# Fitting a minibinder to a thioredoxin domain

The surface in question belongs to a thioredoxin domain-containing protein and consists mostly of loops. It mixes tryptophans, prolines and a leucine with polar and charged side chains, many of them lysines and arginines. The binder is a helical miniprotein of 66 residues.

Target sequence: MPFMCNHMAAEPARAEVDAQASWLLLEFGAPWCGHCQAAQPTLQAFVDAHDLPHWKIEDGKGKPLGRSFQVKLWPTVILLRDGKEVARVVRPVDAADLATLRSAMPD

Starting binder: DEDDDLPVTDDDIDWAFTFARQAPEALRNMGRQIGSSAELIRDFERDLRQMMLVLAEYERRLAAAQ

Every structure and binding outcome here is computed, and none is measured. Each variant is compared with the working design, the best one so far. At first this is the starting binder, which cannot be placed reliably on the target.

## The binder's helices and connecting loop

Take the Q22->M + F44->Y variant versus the working design: they are predicted to bind about the same. The swaps replace an amide with a nonpolar chain on helix 1 and add a hydroxyl on helix 2. Neither design docks convincingly, and the starting binder stays.

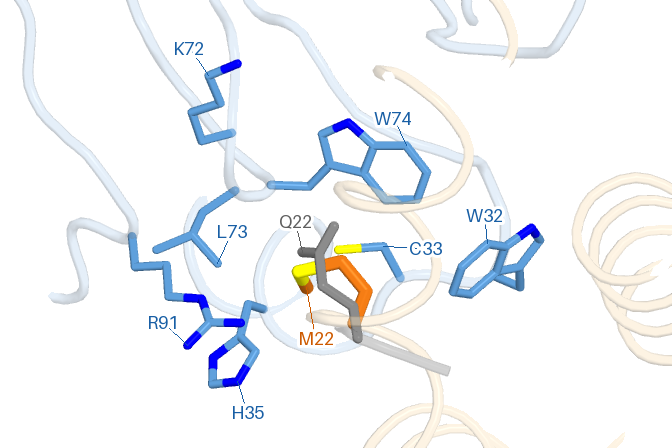
Binder Q22->M near target W32, L73, W74 and R91, with the old side chain gray, the new one orange and target residues blue. In every panel, a dashed line is a polar contact in that particular model; the text counts only contacts that most of the models share.

Against the target, L40->M + R46->K is predicted to perform on par with the working design. These helix 2 swaps keep position 40 nonpolar and position 46 positive. Placement remains uncertain, and neither is kept.

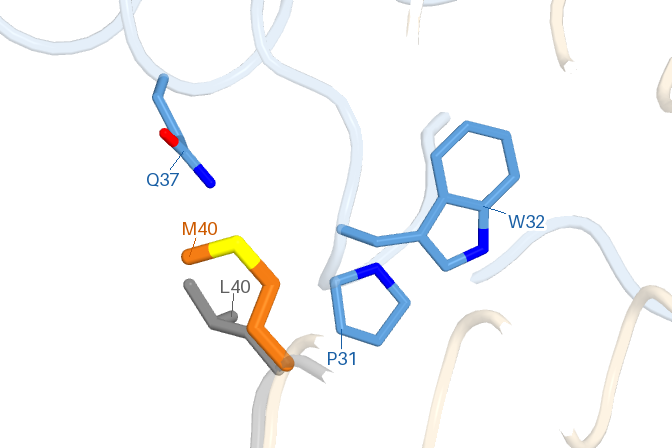
Binder L40->M with target P31, W32 and Q37.

Engineered into the working design, A26->V + F44->V loosens predicted binding and is dropped. Valine branches close to the backbone and tends to suit helices poorly, which may matter, but there are no trustworthy contacts to explain the loss.

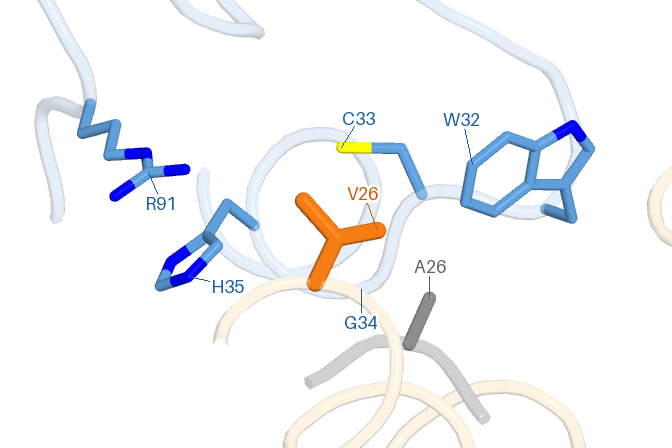
Binder A26->V with target W32, H35 and R91.

Next, D12->S + E25->N versus the working design: the variant is expected to bind more weakly. Helix 1 loses two negative charges, possibly reducing attraction to the target's basic residues, though the unsettled docking cannot confirm this. Both swaps are discarded.

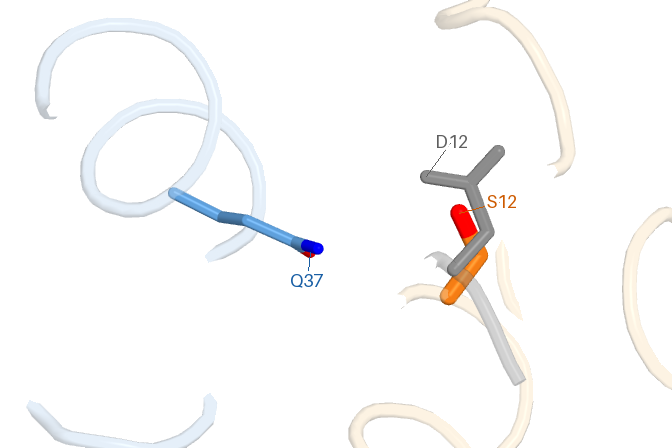
Binder D12->S near target Q37, with the old binder laid onto the new pose.

Against the target, D11->A + Q22->R is predicted to perform worse than the working design, which stays. Helix 1 again becomes less negative, but without a dependable pose, charge is only a guess at the cause.

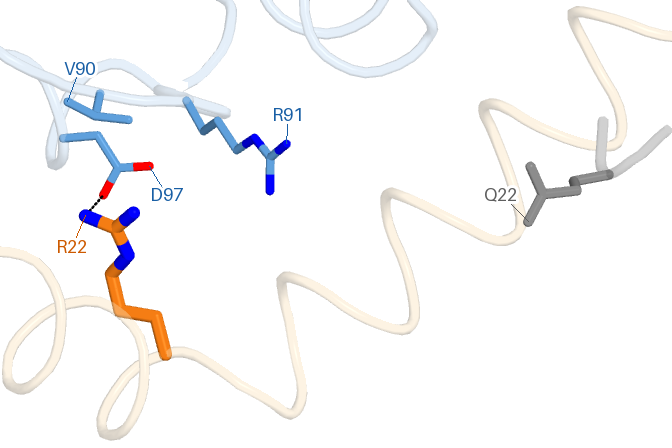
Binder Q22->R near target V90, R91 and D97, with the old binder laid onto the new pose.

Built into the working design, D14->E + L40->D greatly tightens predicted binding, and both swaps carry forward. The binder now has a well-defined pose. On helix 1, its E14 rests against target R67. On helix 2, its D40 lies against target W32 and hydrogen-bonds to target Q37. A leucine side chain cannot make that bond, so aspartate may help fix the orientation, although this variant cannot separate the two swaps.

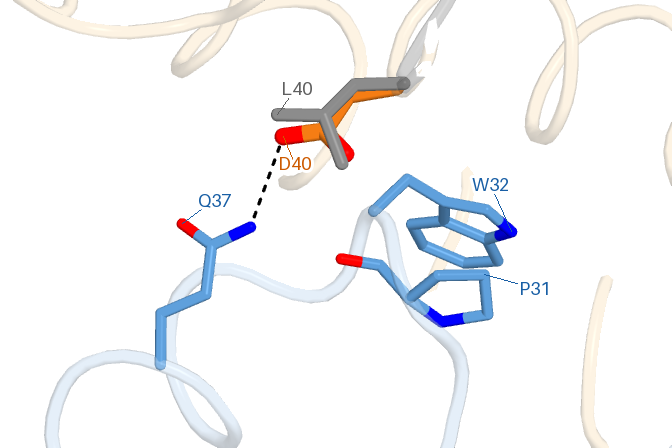
Binder L40->D with target P31, W32 and Q37.

Now Q33->G + I41->V versus the working design: the variant binds tighter in the prediction and takes its place. Glycine removes a glancing contact between the binder's loop and target Q37, while position 41 on helix 2 has no lasting target contact before or after. The contacts do not explain the gain. An easier turn or a better fit between the helices might.

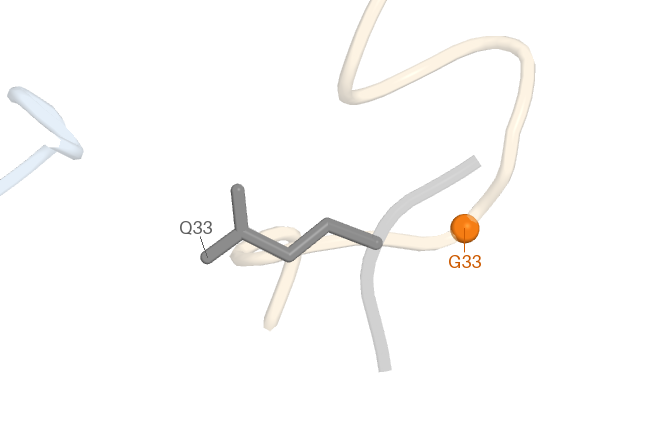
Binder Q33->G, with the old binder laid onto the new pose and no target residue close enough to draw.

## The target's charged and polar side chains

Against the target, D12->Y + R21->D is predicted to perform far worse than the working design and is rejected. Binder D12 lies against target K61 and hydrogen-bonds to the backbone of target G62, while binder R21 bonds to the backbone of target K72. With a bulky ring and a short acid in their places, the pose becomes unreliable. The original bonds may pin helix 1 at separate points.

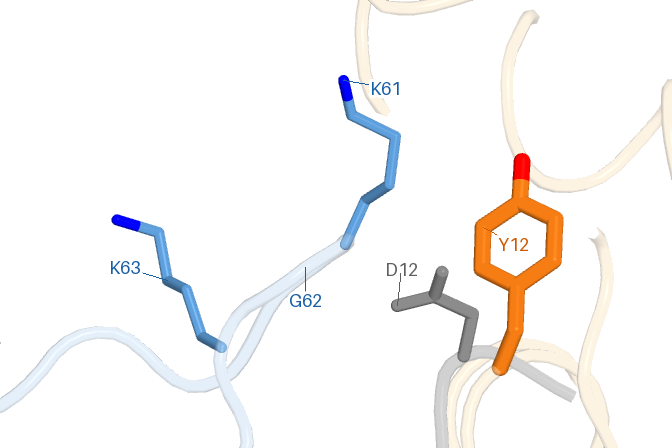
Binder D12->Y with target K61, G62 and K63.

Introduced into the working design, D3->E + D11->N + D47->K sharply loosens predicted binding, and none is kept. Beforehand, binder D3 makes a backbone hydrogen bond to target K61, binder D11 touches target P64 and R67, and binder D47 hydrogen-bonds to target W32. Lysine might seem attractive at 47, since the aspartate sits near the like charge of target E58, yet the variant has no clear placement. Losing the bond to W32 may outweigh any relief, though the other swaps could also be responsible.

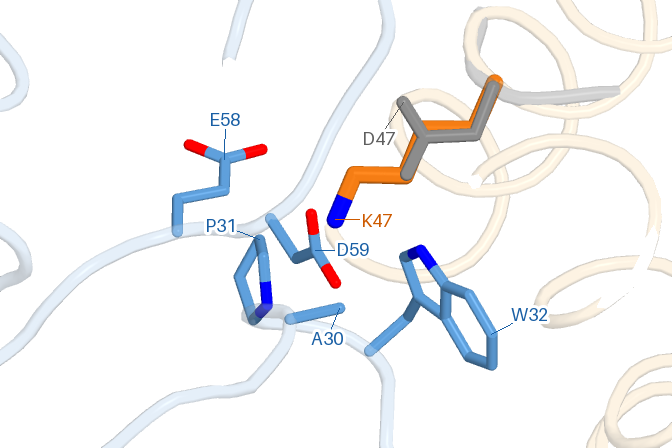
Binder D47->K near target W32, E58 and D59, with the variant laid onto the earlier design's pose.

Consider E25->T + R46->K versus the working design: the variant is predicted to bind more weakly and is set aside. Binder E25 presses against target H35 and hydrogen-bonds to it, whereas the shorter threonine only grazes it. Binder R46 forms a salt bridge with target E58 that lysine fails to keep, despite its matching charge. Reach and shape probably matter at both sites. Binder R21 also ends up near the positive target K72.

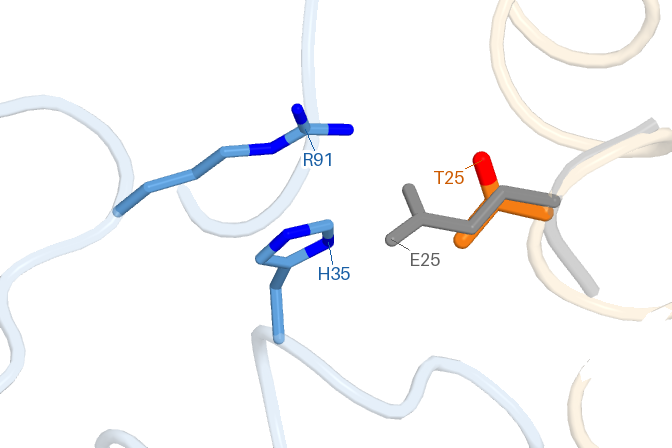
Binder E25->T with target H35 and R91.

Against the target, D12->Y + R21->Q is computed to perform far worse than the working design, which stands. Binder Y12 still touches target K61, and binder Q21 meets target L73, but the hydrogen bonds to the target backbone at G62 and K72 are gone. Other contacts shift too: binder L6 trades its backbone bond to target K61 for simple packing, and binder E14 leaves target R67. Packing seems a poor substitute for these bonds.

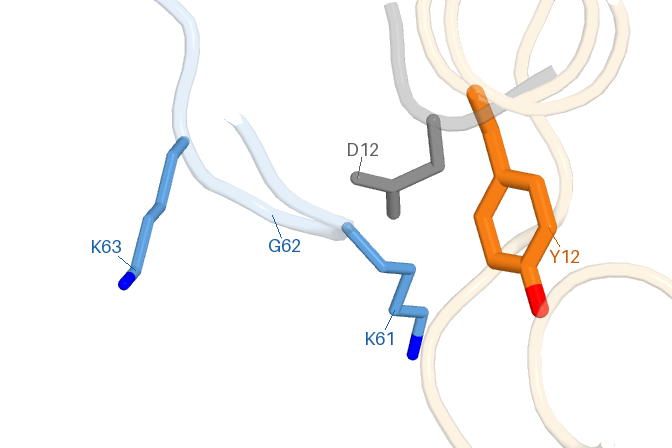
Binder D12->Y beside target K61, G62 and K63.

Engineered into the working design, E14->D + D43->E roughly preserves predicted binding. Binder D14 gains a salt bridge with target R67, which also picks up contacts from binder W15 and T18. Meanwhile, the longer acid at 43 leaves target P31 and approaches the negative target E58, whose salt bridge with binder R46 disappears. Gains and losses plausibly cancel, and the working design is unchanged.

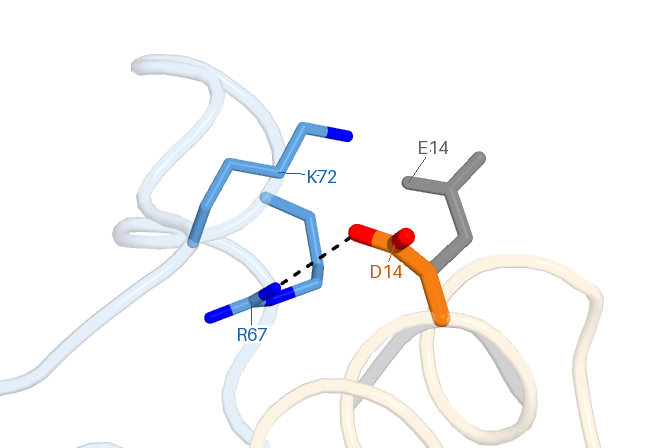
Binder E14->D with target R67 and K72.

## The target's tryptophans and the surrounding framework

Now E25->Q + D40->I versus the working design: the variant is predicted to bind far more weakly and is dropped. Binder Q25 loses hold of target H35 despite being similar in size to glutamate, suggesting that charge matters there. Binder I40 still touches target W32 but cannot hydrogen-bond to target Q37. Elsewhere, binder Q22 gains contact with target W32, while binder F19 loses target W74.

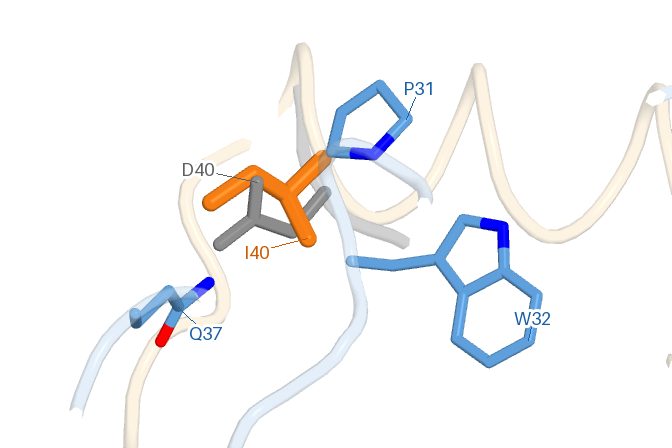
Binder D40->I with target P31, W32 and Q37.

Against the target, W15->H + F19->W + D43->Y is predicted to perform far worse than the working design, which is retained. Binder W15 spans target D59, G60, K61 and W74, binder F19 touches both target W32 and W74, and binder D43 rests on target P31. After the swaps, no reliable pose remains. Histidine may underfill its site while the larger residues crowd theirs, but the effects cannot be separated.

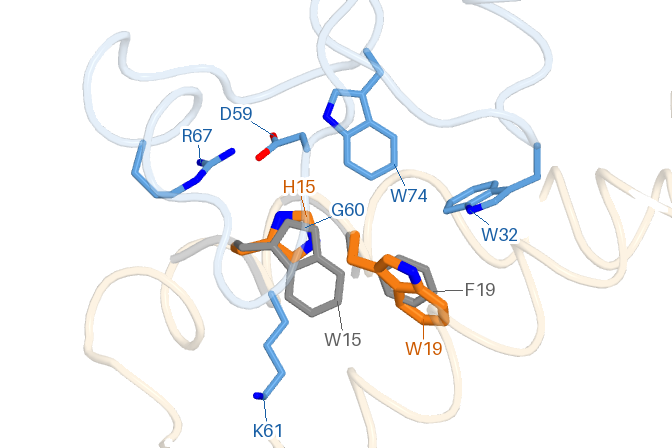
Binder W15->H + F19->W with target W32, D59, G60, K61 and W74.

Placed in the working design, D11->N + D40->L loosens predicted binding and is not kept. Binder N11 retains target R67 but loses target P64. The restored binder L40 touches target P31, giving up aspartate's contacts with target W32 and Q37. This again suggests a preference for a polar residue at 40, though that position never changes alone.

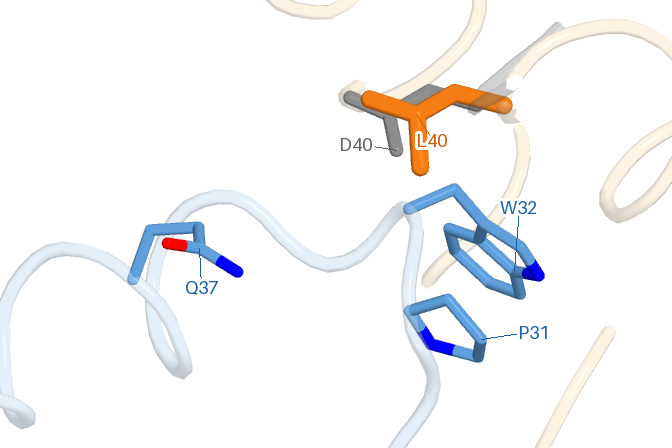
Binder D40->L with target P31, W32 and Q37.

Take G31->A + A38->P + M51->S versus the working design: the variant is predicted to bind tighter, and all three swaps are kept. None of these positions contacts the target consistently before or after, so any explanation is indirect. Alanine may steady helix 1, proline may suit the start of helix 2, and serine may reduce exposed nonpolar surface.

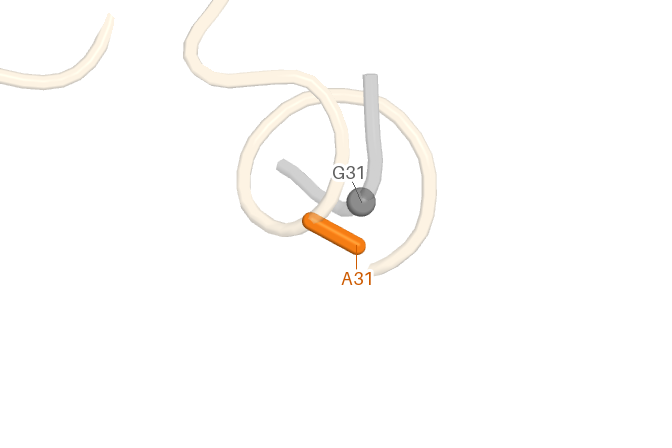
Binder G31->A, with no target residue close enough to draw.

## The interface as a whole

The best design overall carries D14->E + G31->A + Q33->G + A38->P + L40->D + I41->V + M51->S. It has a confidently modelled interface and is predicted to bind far better than the starting binder.

Final binder: DEDDDLPVTDDDIEWAFTFARQAPEALRNMARGIGSSPEDVRDFERDLRQSMLVLAEYERRLAAAQ

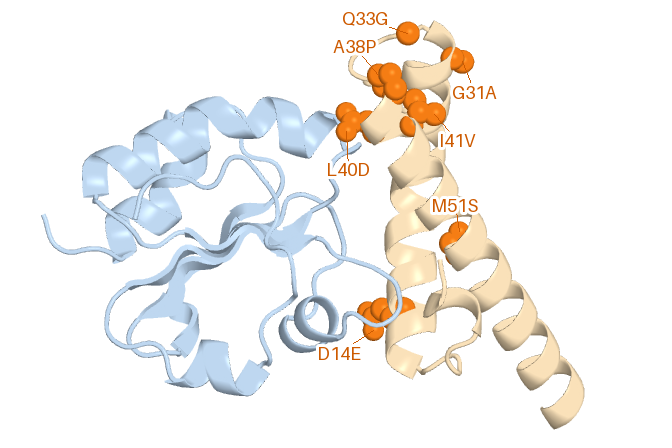
The final complex, with the target pale blue, the binder pale orange and side chains that differ from the start as orange spheres.

The predictions favor an aromatic center, with binder W15 and F19 covering target W74, and binder F19, A26 and F44 meeting target W32. Along helix 1, they favor side chains that hydrogen-bond to the target backbone: aspartate at 12, arginine at 21 and, in the final model, glutamine at 22.

Around that center, the favored binder has glutamate at 25 for target H35, aspartate at 40 for target Q37, arginine at 46 for target E58 and aspartate at 47 for target W32. Acids at binder 11 and 14 face target R67, with either length apparently tolerated at 14.

The predictions disfavor trading these polar partners for nonpolar bulk, reversing their charges or resizing the central aromatics, while swaps away from the contact face can help. Because every variant combines swaps, these preferences for individual positions remain inferences.